Biochemist: A tryptophan lies exposed on a strand of our target, an expansin-like CBD domain-containing protein from flowering plants.

The target sequence is VNHVRVPCKYPGVNIAFRVDQGANPFYFKTLIEFEDDDGDLKAVALKEAGSGAWTPMAQDWGALWRLNNGRRLRAPFSLRLTSDSGRKLVVNNVIPANWKAGATYRSLVNYP

The starting minibinder is SRSMSEREAEAMAAIYRIRTKDAKRQLRFLQRLLGKIGDEMSDADRKAVQSSIRYYKRFIREHDQ

The two are predicted to dock like this:
């Protein structure tokens, strides 16, 4: 199992990022699962390595979020998760530089 | 009237129908991308895109009703 070590404050929120088997550097898709609830998200954005910009991801169905903009995506990726209530959670560099399709990456993070 | 295992099977079938539609859309995107810029990709990137194409073709073959 591939794990990303993220600093966290106790108590934390456990999140699994299950990268789709069909993902590649031009087509990133991940399932986002909160271990303690349904994790209803109204928006997800991805930040590439070396970028200051957050690019919105599209929701395919359920908890699946996708980014395919015709360009190579440069990992590691940080993800910003926006709940239905508007609260934002940033998970820095959770998808590592050498990420692989089908892998699961986990983080333990706190809402501020 | 239906058993719990029958309801679970129907739910899974519905999910796979949605996934198959998505797989077809993803396959079209990847085939077009490879045709458009495949010659500009590194060998590793091209192989990764080709691997994704094979994955979606297999998924569709196995689950398309």
């Amino acid at each position: 199992v591939n794990h990303v070590r993220v600093p966290c404050k106790y108590p934390g929120v456990n999140i699994a990022f299950r990268v789709d088997q069909g993902a590649n550097p031009f087509y990133f898709k991940t399932l986002i699962e909160f271990e303690d609830d349904d994790g209803d998200l109204k928006a997800v954005a991805l930040k590439e390595a070396g970028s200051g910009a957050w690019t919105p991801m599209a929701q395919d169905w359920g908890a699946l979020w996708r980014l395919n903009n015709g360009r190579r995506l440069r990992a590691p990726f940080s993800l910003r998760l926006t709940s239905d209530s508007g609260r934002k959670l940033v998970v820095n560099n959770v998808i590592p530089a050498n990420w692989k399709a089908g892998a699961t990456y986990r983080s333990l993070v706190n809402y501020p | 009237s239906r058993s719990m295992s029958e309801r679970e099977a129907e739910a899974m079938a519905a999910i796979y129908r949605i996934r198959t539609k998505d797989a077809k859309r993803q396959l079209r995107f990847l085939q077009r991308l490879l045709g458009k810029i495949g010659d500009e990709m590194s060998d590793a990137d091209r192989k990764a895109v080709q691997s994704s194409i094979r994955y979606y073709k297999r998924f569709i073959r196995e689950h398309d009703q």

How do they meet?

Structural biologist: The binder's first helix runs across target Trp61 and Tyr27, and its second follows the target loop from Asp20 to Phe26. All structures and binding effects here are computed, not measured.

Biochemist: Rank binder substitution p.Arg19Tyr against the starting design, our reference. Which binds more strongly?

Structural biologist: Neither; the predictions look equivalent. Both side chains rest on target Trp61 from the first helix, so an aromatic ring apparently adds little to arginine's long chain.

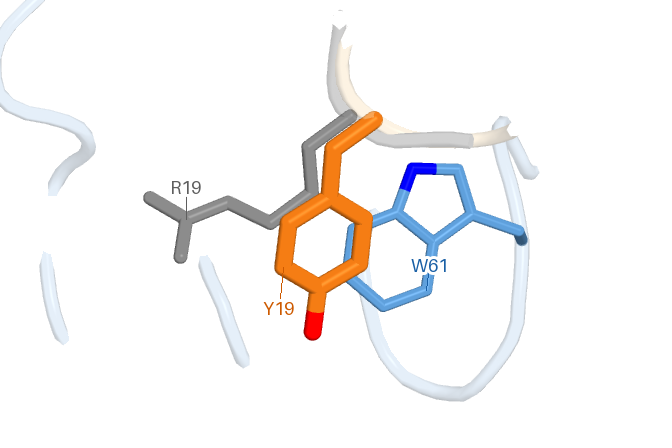
The p.Arg19Tyr substitution beside target Trp61, with the old side chain gray, the new one orange and target residues blue. Only one of the repeated predictions is pictured each time, with dashes for its possible hydrogen bonds; a bond that most other predictions lack is treated as absent in the text.

Biochemist: Does p.Gln26Met bring about stronger binding?

Structural biologist: No, predicted binding matches the reference. This first-helix position gives up a hydrogen bond to target Tyr27 but still lies against it and now reaches target Arg66, perhaps an even trade.

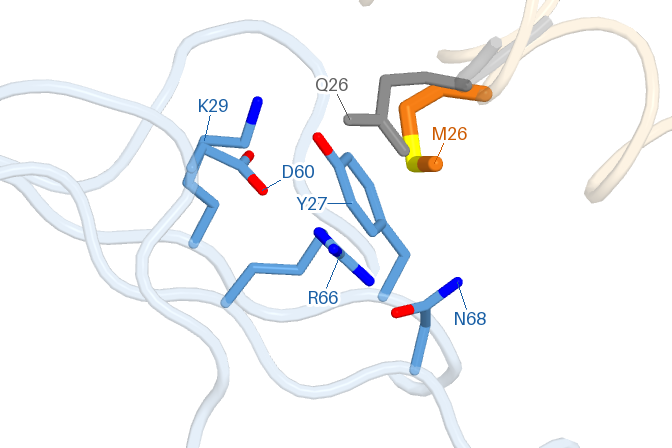
The p.Gln26Met substitution with target Tyr27, Lys29, Asp60 and Arg66.

Biochemist: Is the interaction likely to be reinforced by p.Asp22Ile/p.Phe29Glu?

Structural biologist: Yes, the prediction is that it's reinforced, and this candidate becomes the reference. Binder Asp22 hydrogen-bonds to target Trp61 but sits near the like-charged target Asp60; isoleucine packs against both, plausibly relieving repulsion. Further along the helix, Glu29 replaces phenylalanine's packing on target Tyr27 and Asn68 with a hydrogen bond to Tyr27. Neither substitution can take sole credit.

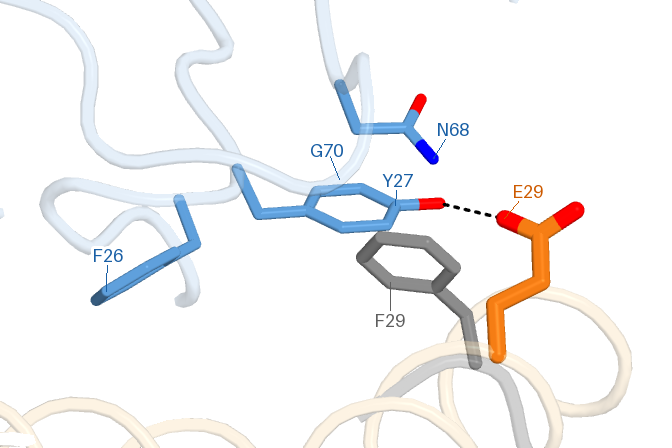
The p.Phe29Glu substitution with target Phe26, Tyr27, Asn68 and Gly70.

Biochemist: I only have budget for improvements. Does p.Glu29Thr qualify?

Structural biologist: It doesn't; computed binding is flat. Threonine loses the bond to target Tyr27 and only grazes target Asn68, which suggests that bond is dispensable. Glu29 stays.

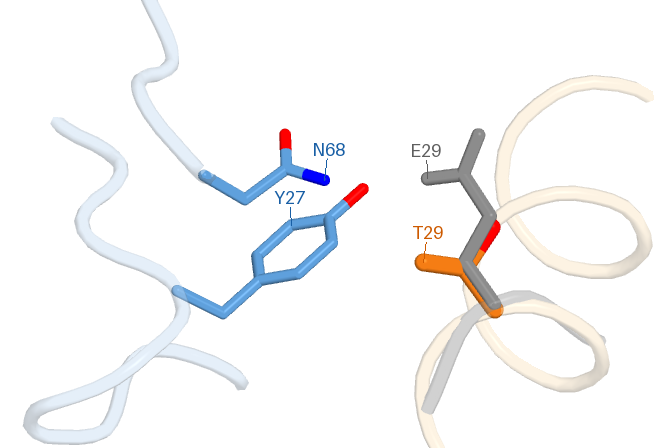
The p.Glu29Thr substitution with target Tyr27 and Asn68.

Biochemist: Is binding gained or reduced with p.Asp45Thr?

Structural biologist: Sharply reduced, by prediction. Asp45, on the binder's second helix, lies against target Phe26 and forms a salt bridge with target Arg72. Threonine touches target Pro25 and Phe26, but has no charge to offer the arginine, the likely cause.

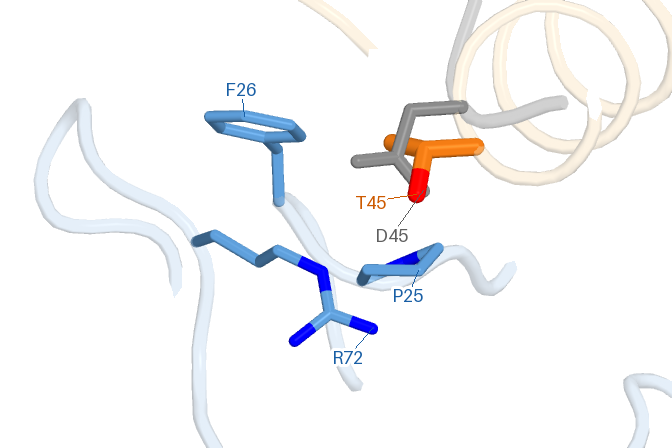
The p.Asp45Thr substitution with target Pro25, Phe26 and Arg72.

Biochemist: Assess whether p.Leu30Asp damages binding.

Structural biologist: It doesn't; predicted binding improves, giving a new reference. Leucine leans on target Tyr27 from the first helix, whereas aspartate hydrogen-bonds to target Asn24. Binder Gln26 also exchanges a bond to target Asp60 for one to the target Gly22 backbone, and binder Glu29 settles against Tyr27. A small hydrogen-bond acceptor seems to suit this polar loop better than leucine.

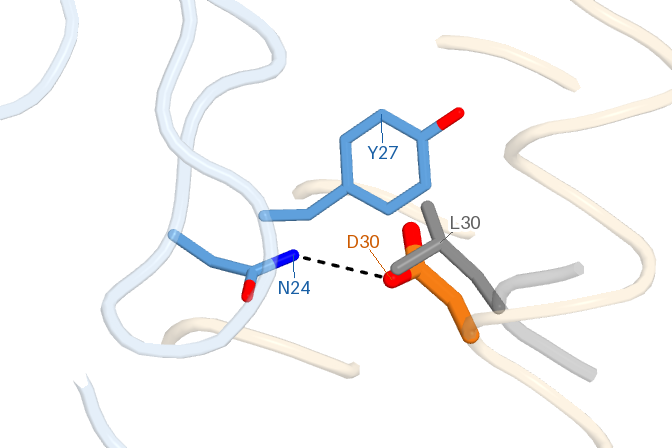
The p.Leu30Asp substitution with target Asn24 and Tyr27.

Biochemist: Where does p.Ile18Val/p.Tyr56Lys rank against that reference?

Structural biologist: The reference is predicted to bind far more strongly. Position 18, on the first helix, has little contact either way. Tyr56, on the second, hydrogen-bonds to target Asp20 and Lys29; lysine loses both bonds, reaching the target's Gly22 backbone and Tyr27 instead. Positive charge near target Lys29 may be unwelcome, though the pairing leaves that uncertain.

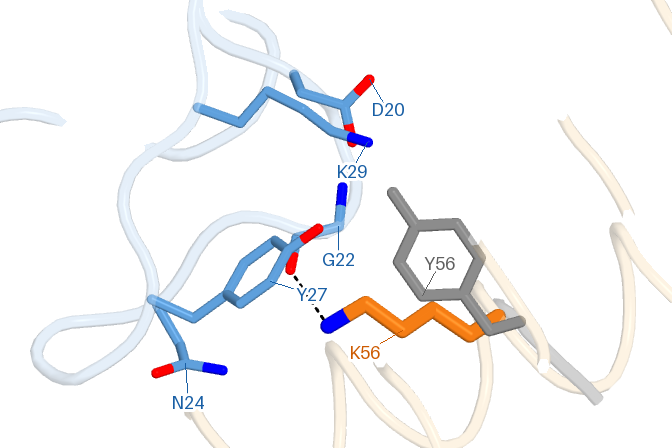
The p.Tyr56Lys substitution with target Asp20, Gly22, Tyr27 and Lys29.

Biochemist: Does p.Ser52Ala/p.Tyr55Lys strengthen binding?

Structural biologist: No, modelled binding weakens greatly. On the second helix, Ser52 hydrogen-bonds to target Asn24 and the Gly22 backbone, which alanine's methyl cannot do. Binder Tyr55 covers target Gln21 and Gly22, while lysine engages only Gln21. Either loss could matter.

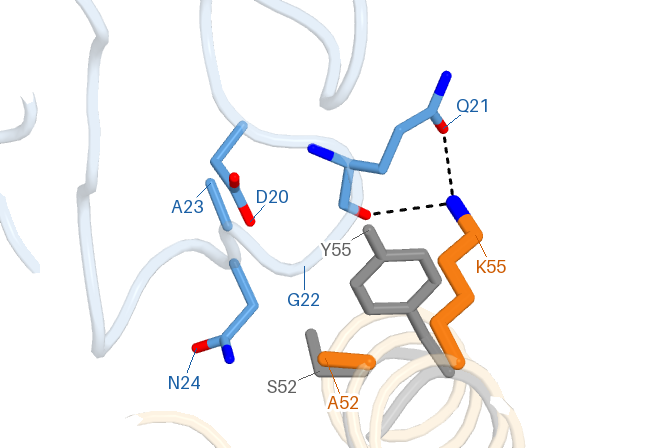
The p.Ser52Ala/p.Tyr55Lys substitutions beside the target loop from Asp20 to Asn24.

Biochemist: Is p.Asp45Glu likely to reinforce the interaction?

Structural biologist: No, the prediction leaves it as is. Glutamate keeps the salt bridge to target Arg72 and additionally touches target Pro25. Charge appears to count for more than length here. We keep Asp45.

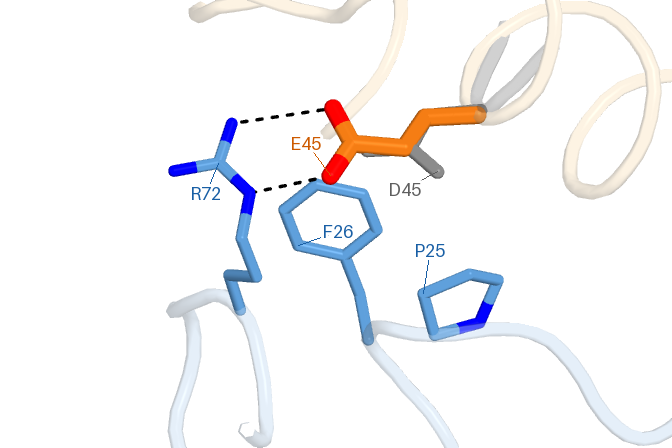
The p.Asp45Glu substitution with target Pro25, Phe26 and Arg72.

Biochemist: Does p.Asp45Met earn a place in my budget?

Structural biologist: It doesn't; predicted binding goes far down. This candidate can't be placed reliably on the target, so its contacts are unknown. Like threonine, though, methionine lacks a negative charge for target Arg72.

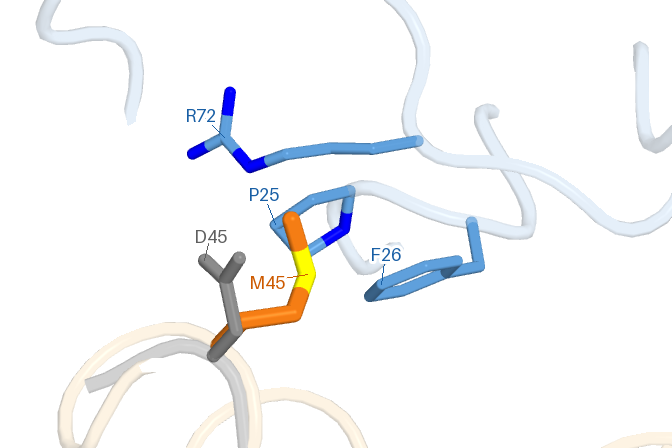
The p.Asp45Met variant laid onto the earlier design's pose, with target Pro25, Phe26 and Arg72.

Biochemist: Do we gain or lose binding with p.Gln26Val/p.Met41Tyr?

Structural biologist: We're predicted to lose a great deal. Valine keeps binder Gln26's contact with target Tyr27 but not its hydrogen bonds to target Lys29 and the Gly22 backbone. In the binder's connecting loop, tyrosine rests on target Phe26 as methionine does. The missing bonds may be responsible, since the earlier, harmless p.Gln26Met precedes their formation, but tyrosine's bulk could be too.

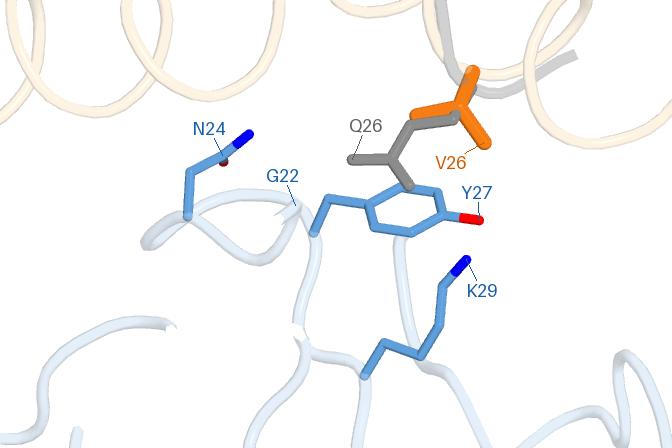
The p.Gln26Val substitution with target Gly22, Asn24, Tyr27 and Lys29.

Biochemist: Assess whether p.Ala14Lys/p.Tyr56Asn does any damage.

Structural biologist: It doesn't; computed binding is stable, and the reference stands. Position 14, on the first helix, has no lasting contact before or after, and Asn56 gives up all of tyrosine's. Those bonds therefore look expendable, so their loss alone is unlikely to explain the candidate with Lys56.

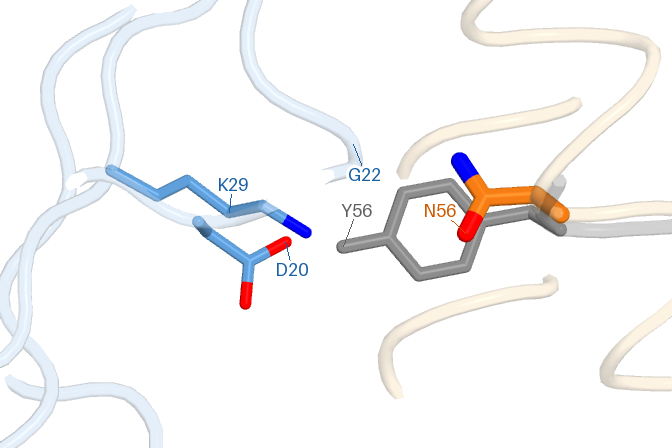
The p.Tyr56Asn substitution with target Asp20, Gly22 and Lys29.

Biochemist: Which binds more strongly, p.Arg25Lys or the reference?

Structural biologist: Neither, as modelled. Arg25, on the first helix, forms a salt bridge with target Asp60 while sitting near the like-charged target Arg66. Lysine loses the bridge and keeps that neighbour, so the bridge seems to contribute little.

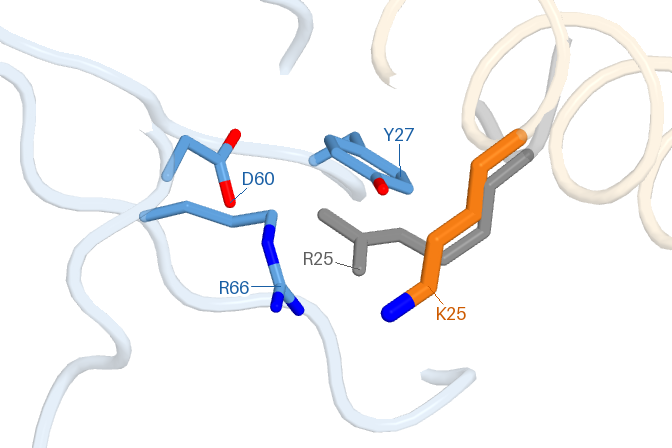
The p.Arg25Lys substitution with target Tyr27, Asp60 and Arg66.

Biochemist: Does stronger binding result from p.Arg19Leu/p.Met41Gln?

Structural biologist: No, binding is predicted to weaken. Leu19 still meets target Trp61, and Gln41 still meets target Phe26, so the contacts don't explain it. A polar amide may suit that phenyl ring less than methionine does, but neither substitution is isolated.

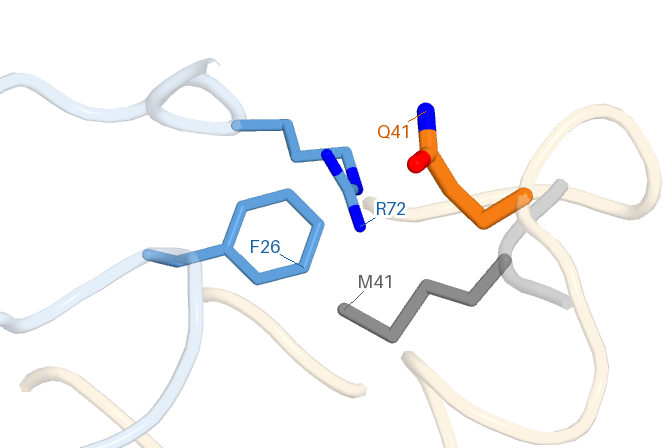
The p.Met41Gln substitution with target Phe26 and Arg72.

Biochemist: Might p.Arg19His/p.Tyr55Arg reinforce the interaction?

Structural biologist: No, it's expected to be badly undermined. Histidine keeps the contact with target Trp61, while Arg55 touches target Gln21 but leaves Gly22. A flat ring can lie close against glycine, so losing it is a plausible cause, though His19 may contribute.

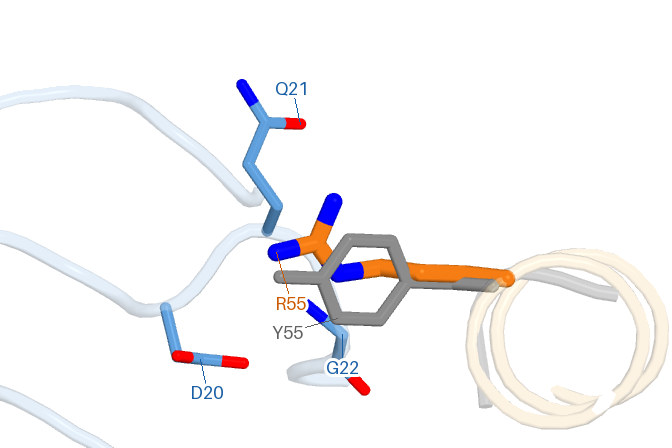
The p.Tyr55Arg substitution with target Asp20, Gln21 and Gly22.

Biochemist: Would p.Asp45Glu/p.Tyr55Gln qualify for my budget?

Structural biologist: It wouldn't; predicted binding goes down. Glu45 retains the bridge to target Arg72 and is neutral alone, which points to Gln55. It hydrogen-bonds to the backbone of target Gln21 and Gly22, but that apparently cannot replace tyrosine's packing over the glycine.

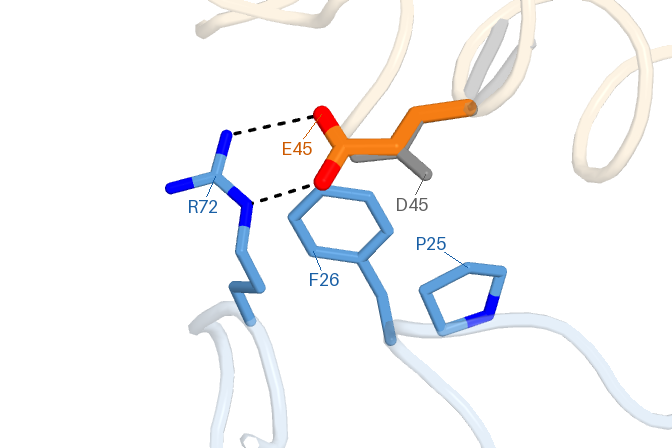
The p.Asp45Glu substitution with target Pro25, Phe26 and Arg72.

Biochemist: Which design comes out best overall?

Structural biologist: The one carrying p.Asp22Ile/p.Phe29Glu/p.Leu30Asp. It is predicted to bind better than the start, with a confidently modelled interface.

Its sequence is SRSMSEREAEAMAAIYRIRTKIAKRQLREDQRLLGKIGDEMSDADRKAVQSSIRYYKRFIREHDQ

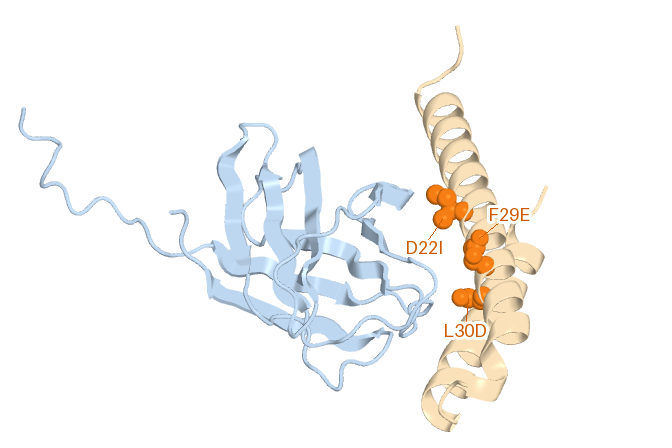
The whole final complex, with the target pale blue, the binder pale orange and side chains that differ from the start as orange spheres.

Biochemist: So what does this target want from a binder?

Structural biologist: The predictions most clearly favor an acid at binder position 45, facing target Arg72, and aspartate over leucine at 30, beside target Asn24. On evidence from paired substitutions, they also favor nonpolar Ile22 against target Asp60 and Trp61, Tyr55 over target Gly22, hydrogen-bonding Gln26 and Ser52 along that loop, and Met41 on target Phe26. Binder positions 25 and 29 tolerate the conservative or smaller replacements seen, as 19 does tyrosine and 56 asparagine. The predictions argue against an uncharged residue at 45 and, less firmly, against removing the ring at 55, putting lysine at 56 or placing an acid at 22, next to target Asp60.